A minibinder against the regulatory protein RecX

The starting design was a helical minibinder of 64 residues that lay with its second and third helices against regulatory protein RecX from Bacillota. No experimental measurements support the structures or binding outcomes described here, all of which are predictions.

Target sequence: MGIVTKIVEQKNNKENVNIYIDHEFFAGVHKEVIYKFRIEEGIQVDKEKLELLIFDENLRRAKNRAFSILARTMQSEMLLRDKLSKEGYQGEIIDNVIEILKEYKMVNDEEYAKNYVRNKINSNKYGKKRIIFELTKKKISEDIINKVISEIEDEKIYENAVYLAKKKLRSIKDKDKNKIYQKLSQHLAYKGYDYEIIKKVVNAVMKDSSN

Starting binder sequence: MKDIYEELKEELEKKAEEVKDLSFDEAVDILFKAIKEKSEDLSGQQIQDMLTIGLRLYKEIKNQ

Modelled complex:
Amino acid sequence: MGIVTKIVEQKNNKENVNIYIDHEFFAGVHKEVIYKFRIEEGIQVDKEKLELLIFDENLRRAKNRAFSILARTMQSEMLLRDKLSKEGYQGEIIDNVIEILKEYKMVNDEEYAKNYVRNKINSNKYGKKRIIFELTKKKISEDIINKVISEIEDEKIYENAVYLAKKKLRSIKDKDKNKIYQKLSQHLAYKGYDYEIIKKVVNAVMKDSSN
Amino acid sequence: MKDIYEELKEELEKKAEEVKDLSFDEAVDILFKAIKEKSEDLSGQQIQDMLTIGLRLYKEIKNQ
């Protein structure tokens, strides 16, 4: 048992308050928790019971936040952990939420990676090197990255590179073949195509246009 | 997938009648329970669709 001695707003998050019991910091909570559990300065509380109630409330709030994030877009596990951490949720709470979400297939890094690859190949026409780099930055495991990259058809990669090179060629005003080659190659490199594909595509595109 | 949409709608509407002003928290609880019951039978994309549909159903009920 203890006495709630102070309830104060957090400096960096006005939606949260800090509860002090017996003049010591006890917990930080969303301010609506105060109203929900009728916590006021001067009341006597069971510290162990209150700690459990706060944990359950924080877990519920983190779960709801994770749902809101996932309902808008797929997440990798590590991206979701990072977002929840940046919002101030504690590691134990985040671990519990992630475990629940993985159990229900609401977070699945392989499905995330497959969806990412499909979108970037079809819309942005990225090459494999850029997709690998981006998935690595999203903390997708090397095994999953290798699997989803191996499923990309080489013909699709080639066709996308040709499309990008032909489109870029129309905007190049230089007449020097060496400068044209360089600009096309740099454009494809930026999109993440490897050297072998860049060489093949740029040579093919420039040969067709020399007529 | 229509069966799942109709089940979710019924559960959300039933809860909205019980509580008068369905909170987001209550809607999320219903959606998590529905996903738990279906998760072994659904693909990852179907689970994502349930999340998107659930959010839209909640917003529709709140706009009534």
């Amino acid at each position: 048992m203890g006495i709630v001695t102070k309830i104060v707003e957090q400096k960096n998050n006005k939606e949260n308050v800090n509860i002090y019991i017996d003049h010591e910091f006890f917990a930080g909570v969303h301010k609506e928790v105060i109203y929900k559990f009728r916590i006021e300065e001067g009341i006597q509380v069971d510290k162990e019971k209150l700690e459990l109630l706060i944990f359950d409330e924080n877990l519920r709030r983190a779960k709801n936040r994770a749902f809101s994030i996932l309902a808008r877009t797929m997440q990798s596990e590590m991206l979701l952990r990072d977002k929840l951490s940046k919002e101030g949720y504690q590691g134990e709470i985040i671990d519990n939420v992630i475990e629940i979400l993985k159990e229900y297939k609401m977070v699945n890094d392989e499905e995330y990676a497959k969806n990412y690859v499909r979108n970037k190949i079809n819309s942005n026409k990225y090459g494999k090197k850029r997709i690998i780099f981006e998935l690595t930055k999203k903390k997708i495991s090397e095994d999953i990255i290798n699997k989803v990259i191996s499923e990309i058809e080489d013909e699709k990669i080639y066709e996308n590179a040709v499309y990008l090179a032909k489109k870029k060629l129309r905007s190049i005003k230089d007449k020097d073949k060496n400068k044209i080659y360089q600009k096309l190659s740099q454009h494809l490199a930026y999109k993440g195509y490897d050297y072998e594909i860049i060489k093949k595509v740029v040579n093919a595109v420039m040969k067709d246009s020399s007529n | 997938m229509k069966d799942i949409y109709e089940e979710l709608k019924e559960e959300l509407e039933k809860k909205a009648e019980e509580v008068k002003d369905l909170s987001f928290d209550e809607a999320v609880d219903i959606l998590f329970k529905a996903i738990k019951e279906k998760s072994e039978d659904l693909s990852g994309q179907q689970i994502q669709d349930m999340l998107t549909i659930g959010l839209r159903l909640y917003k529709e009920i709140k706009n009534q």

At the centre of the interface, binder residues Val28, Leu31, Phe32, Ile35, Ile47, Leu51 and Leu55 covered a largely hydrophobic patch that included the target's Phe67, Leu70, Ala71, Tyr104 and Met106. At one edge, binder Asp25 and Asp29 formed salt bridges with target Arg60 and Lys63, respectively. Each variant was made from the running best, initially this design, and compared with it.

The Ile35Leu mutation, in the binder's second helix, was predicted to diminish binding. Ile35 had rested against target Met106, whereas the leucine variant could not be placed reliably on RecX. The two side chains are equal in size and similarly hydrophobic, so the position of the branch may have mattered. Ile35 stayed.

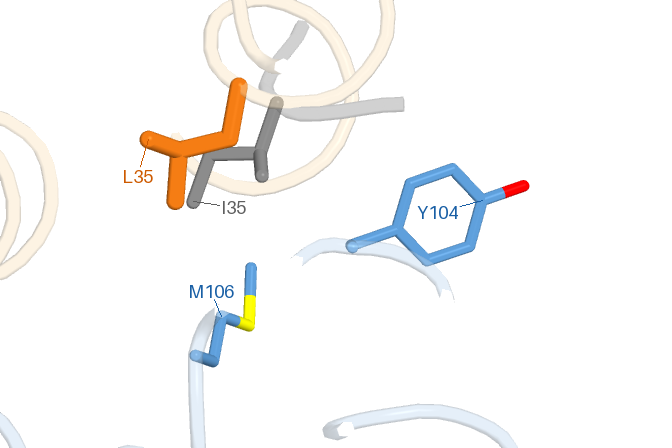
Ile35Leu beside target Tyr104 and Met106, with the old side chain in gray, the new one in orange and the target's residues in blue. These views use one predicted model apiece and draw its polar contacts as dashes; the text follows the consensus of the predictions, so the two can differ.

Val28Thr/Phe32Ala left predicted binding about the same. Thr28 kept the valine's contact with target Phe67 and added a hydrogen bond to target Asn64. Ala32 still met the target's Phe67 and Tyr104 but fell short of Lys63, Leu101 and Met106, which the ring had reached. Binder Leu31 also left target Phe67, and binder Gln48 lost its hydrogen bond to the target backbone. The new polar contact may have offset these losses, but neither mutation was tested alone, and neither was kept.

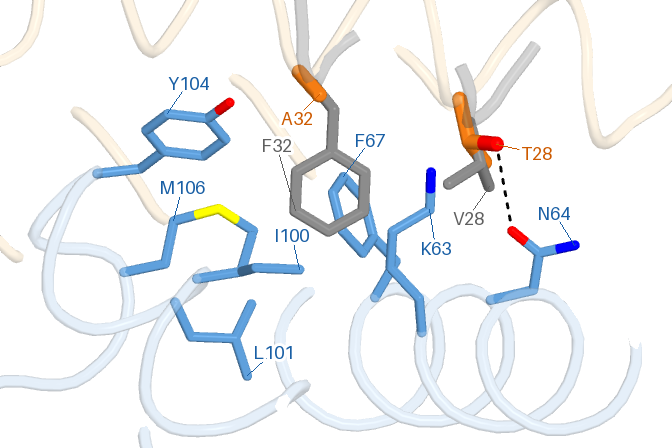
Val28Thr/Phe32Ala among target residues including Asn64, Phe67, Tyr104 and Met106.

In the third helix, Leu51Met/Thr52Ser was predicted to boost binding. Met51 lay against the same target residues as the leucine had: Phe67, Leu70, Ala71 and Met106. Thr52 had only grazed target Ala71, while Ser52 formed a hydrogen bond to its backbone. That bond, a closer fit by the flexible methionine, or both could account for the gain. This variant became the running best.

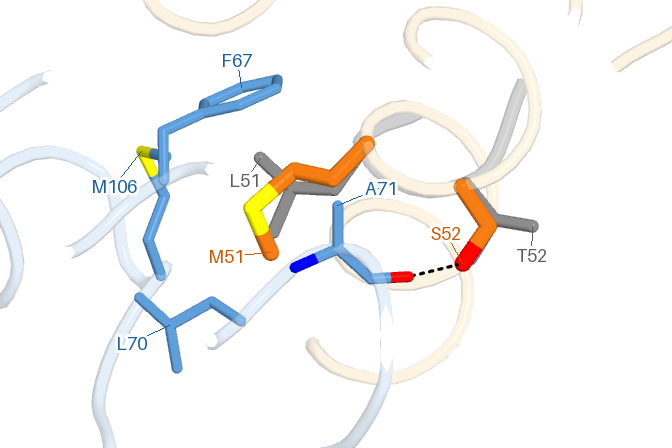
Leu51Met/Thr52Ser with target Phe67, Leu70, Ala71 and Met106.

Ile35Val/Ser39Leu was predicted to diminish binding sharply and was dropped. Val35 still touched target Met106, and Leu39 retained the main-chain hydrogen bond to target Lys105 while adding contact with target Tyr104. These local contacts did not explain the result. Farther along the helix, however, binder Asp29 lost its salt bridge to target Lys63, which suggests that the pair altered how the helix sat.

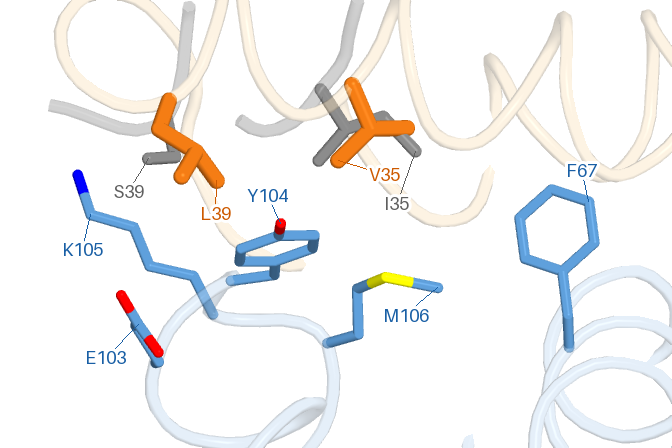
Ile35Val/Ser39Leu near target Phe67, Tyr104, Lys105 and Met106.

With Gln48Asp, predicted binding was greatly diminished. Gln48 had reached from the third helix to hydrogen-bond with the backbone of target Leu70 and lie against target Met74, and without it no dependable bound arrangement emerged. Aspartate is shorter and, when charged, cannot donate a hydrogen bond to a backbone carbonyl, which probably made it a poor substitute. The glutamine was retained.

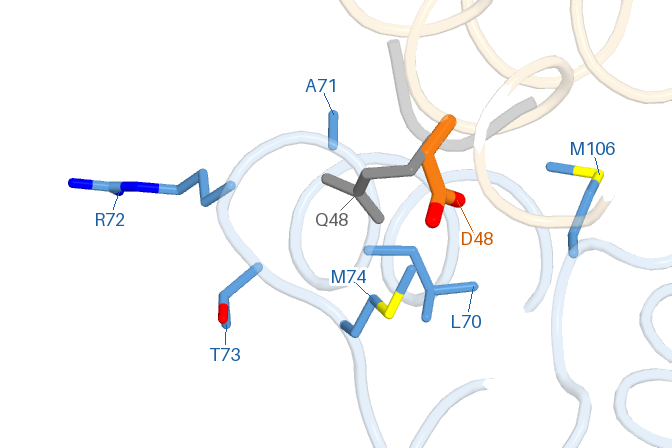
Gln48Asp laid onto the earlier design's pose, near target Leu70, Ala71 and Met74.

Ser39Gln, near the end of the second helix, was predicted to boost binding. In place of the serine's main-chain hydrogen bond to target Lys105, Gln39 bonded to the backbone of target Glu103 and lay along the target's Tyr104 and Lys105. Glutamine seemed to suit this rim because it combines the length needed for packing with a polar tip. The mutation joined Met51 and Ser52 in the running best.

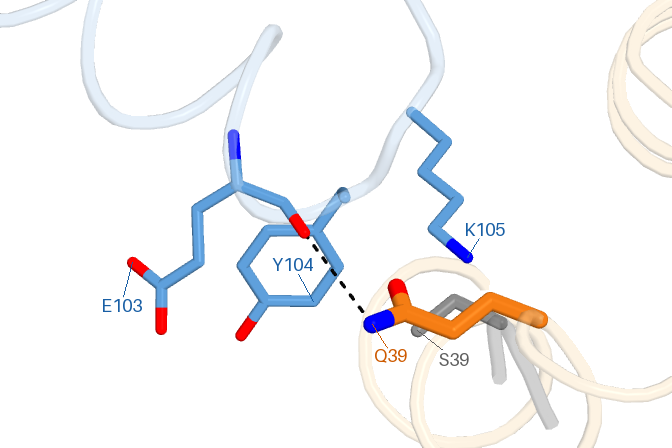
Ser39Gln alongside target Glu103, Tyr104 and Lys105.

The Asp25Arg/Glu40Leu pair was predicted to diminish binding severely. Asp25 had made a salt bridge with target Arg60 and a hydrogen bond with target Asn64, while Glu40 had merely brushed target Lys105. The variant had no convincing placement and was discarded. A positive charge facing the target's Arg60 and Lys63 was a plausible cause, although removing the acid near Lys105 may also have contributed.

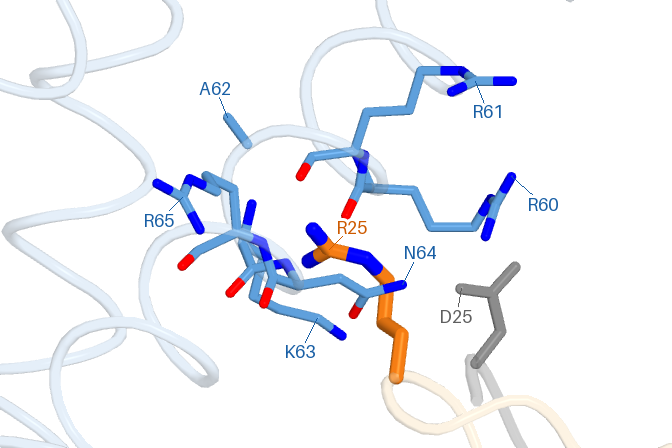
Asp25Arg superimposed on the earlier design's pose, facing target Arg60, Lys63 and Asn64.

Trimming a side chain with Gln39Ala was predicted to diminish binding. Alanine lost the hydrogen bond to the backbone of target Glu103 and made only glancing contact with target Tyr104 and Lys105. This supported the idea that the glutamine's reach and amide group were useful here, and Gln39 remained.

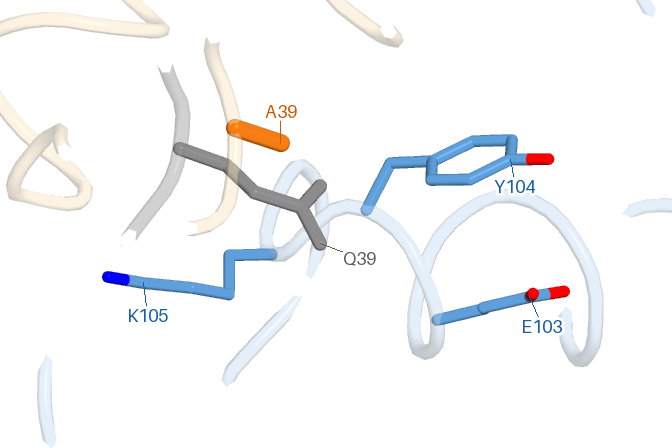
Gln39Ala alongside target Glu103, Tyr104 and Lys105.

Phe32Trp was predicted to diminish binding by a wide margin. Phe32 had sat in the middle of the interface, surrounded by target Lys63, Phe67, Leu101, Tyr104 and Met106. With tryptophan, the position of the binder became uncertain, perhaps because the larger ring did not fit. Since alanine had been tolerated here alongside Val28Thr, extra bulk appeared more costly than lost bulk. Phe32 was kept.

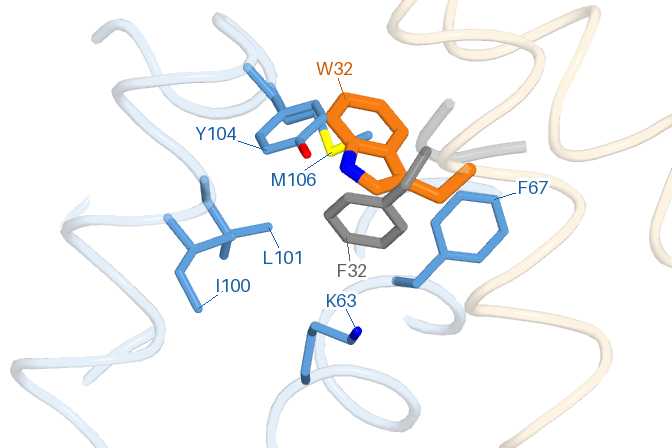
Phe32Trp laid onto the earlier design's pose, among target Lys63, Phe67, Leu101, Tyr104 and Met106.

For Ile47Glu/Met51Phe, the prediction was much diminished binding. Ile47 had lain against target Lys105 and Met106, and Met51 against the hydrophobic surface around target Phe67 and Leu70. The variant gave no reliable complex and was set aside. Burying a charge and forcing a rigid ring into the methionine's space could each have been harmful, and this variant did not separate them.

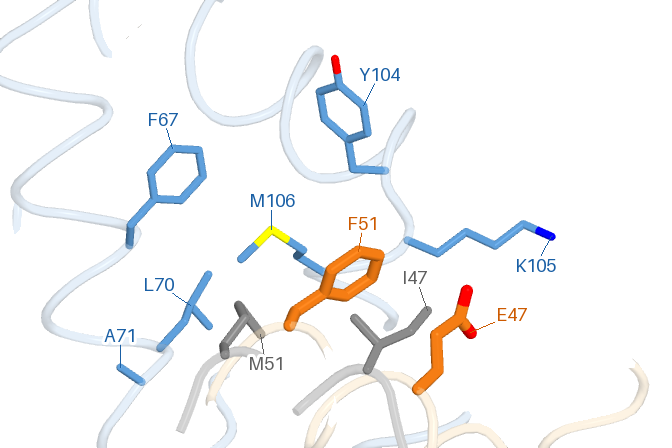
Ile47Glu/Met51Phe with target Phe67, Leu70, Ala71, Lys105 and Met106.

Asp25Ser/Gln45Ser was also predicted to diminish binding strongly, and was not carried forward. Serine could not replace the charge that Asp25 had offered target Arg60, and it had less reach than Gln45, which had touched target Met74. No trustworthy pose was available to show new contacts. Both variants that removed Asp25 had fared badly, pointing to a role for its salt bridge, though each carried a second mutation.

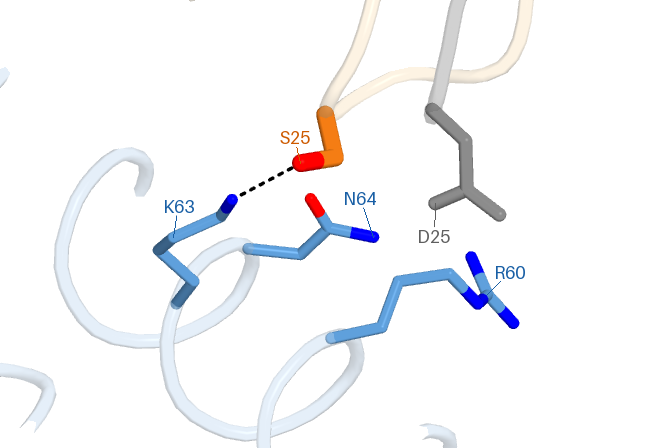
Asp25Ser opposite target Arg60, Lys63 and Asn64.

Val28Phe, in the second helix, was predicted to diminish binding heavily. The valine had fitted against target Asn64 and Phe67, whereas the ring met target Lys63 and Phe67. Binder Asp29 lost its salt bridge to Lys63, and binder Phe32 lost contact with the target's Lys63 and Leu101. The ring seemed to crowd its neighbours, at a cost that a new contact between binder Gln48 and target Thr73 did not repay. Val28 stayed.

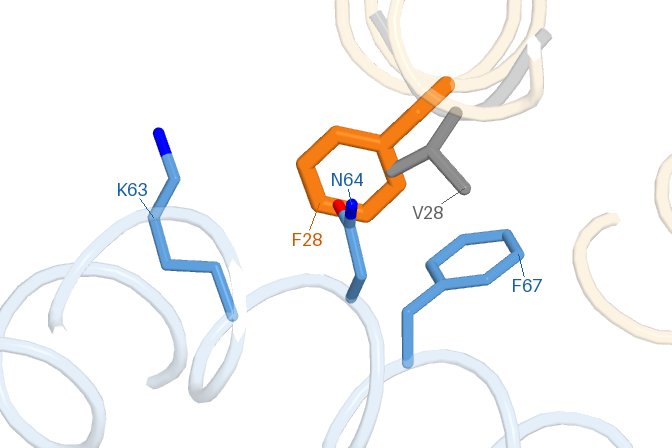
Val28Phe next to target Lys63, Asn64 and Phe67.

Glu11Gln/Gly44Leu was predicted to boost binding. Position 11, in the first helix, had no lasting contact with RecX before or after. Gly44, in the third helix, had scarcely reached target Met74 and Glu111, but Leu44 settled against both and against target Met106 and Tyr112. Binder Leu55 also gained contact with target Phe67, while binder Gln48 gave up target Met74. Filling unused hydrophobic space with leucine was the likelier explanation, although it was not tested alone. Both mutations entered the running best.

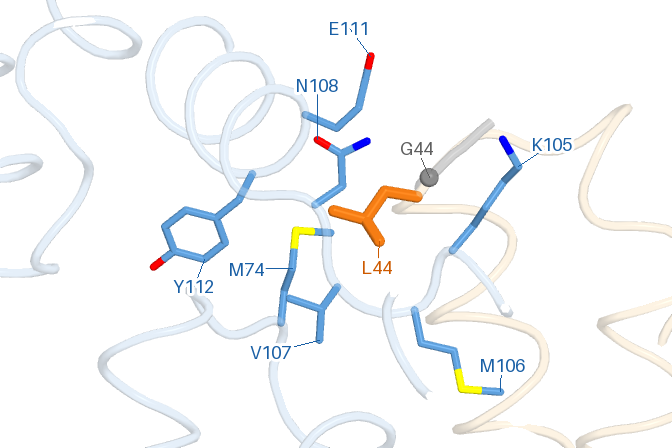
Gly44Leu among target residues including Met74, Met106, Glu111 and Tyr112.

Val28Ile made no appreciable difference to predicted binding. Isoleucine touched target Asn64 and Phe67 just as valine had. Nearby, binder Ile35 gained contact with Phe67 and binder Phe24 lost contact with Asn64. The site apparently had room for an extra methyl group without rewarding it, so the running best kept valine.

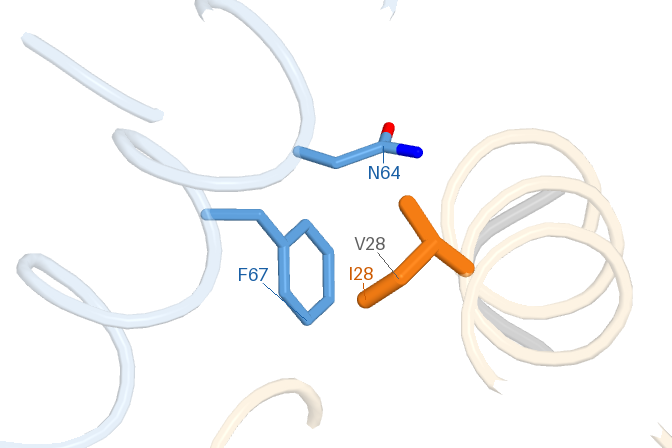
Val28Ile next to target Asn64 and Phe67.

Under Lys36Pro/Leu44Val, binding was predicted to diminish steeply. Pro36 kept contact with target Tyr104 and touched target Met106, but lost the lysine's salt bridge to target Glu103. Val44 met the target's Lys105 and Glu111 and no longer reached its Met74, Met106 or Tyr112. Among other shifts, binder Gln39 lost its hydrogen bond to the Glu103 backbone. Proline lacks the backbone NH that a helix uses for hydrogen bonding, so distortion of the second helix may have compounded the shorter reach of valine. Neither mutation was kept.

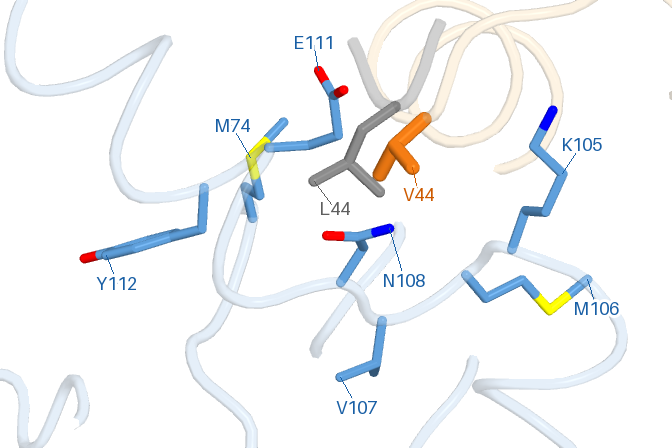
Leu44Val with target Met74, Lys105, Met106, Glu111 and Tyr112.

On its own, Ile47Glu was predicted to diminish binding greatly. The isoleucine had covered target Lys105 and Met106, and the glutamate variant could not be positioned with any certainty. This mutation was therefore damaging even without Met51Phe. Despite the nearby lysine, the site seemed to call for a nonpolar surface, probably because a carboxylate is costly to remove from water.

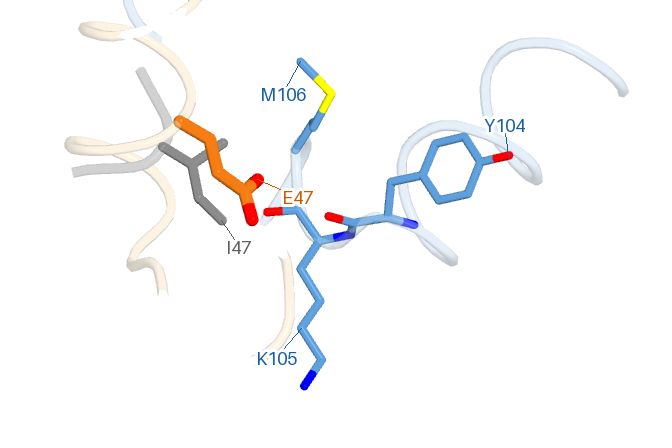
Ile47Glu beside target Tyr104, Lys105 and Met106.

The best design overall carried Glu11Gln/Ser39Gln/Gly44Leu/Leu51Met/Thr52Ser. Together these mutations were predicted to boost binding greatly over the starting design, and the interface was modelled with confidence. It kept the original hydrophobic centre and acidic edge, and also showed salt bridges from binder Lys36 to target Glu103 and from binder Glu40 to target Lys105.

Final binder sequence: MKDIYEELKEQLEKKAEEVKDLSFDEAVDILFKAIKEKQEDLSLQQIQDMMSIGLRLYKEIKNQ

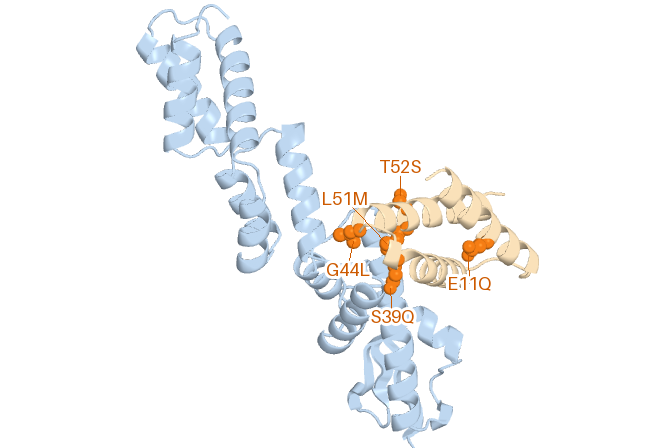
The whole final complex, with the target in pale blue, the binder in pale orange and the side chains that differ from the start as orange spheres.

Taken together, the predictions favored a binder that covered the target's Phe67, Leu70, Ala71 and Met106 with hydrophobic side chains of well-matched size. On the binder, that meant a compact beta-branched residue at 28, phenylalanine at 32 (although alanine was tolerated together with Thr28) and isoleucine at 35 and 47. Met51 with Ser52 was favored as a pair, as was the variant that extended Leu44 toward target Met74 and Tyr112. Around this centre, the predictions favored glutamines at binder positions 39 and 48, long enough to hydrogen-bond to the target backbone, and designs that kept the salt bridges from binder Asp25 and Asp29 to target Arg60 and Lys63.

The binder substitutions to avoid, by these predictions, were phenylalanine at 28, tryptophan at 32, leucine at 35, alanine at 39, glutamate at 47 and aspartate at 48. Replacing Asp25, introducing proline at 36, shortening Leu44 and combining Val35 with Leu39 were also disfavored, though the evidence for each came only from paired mutations.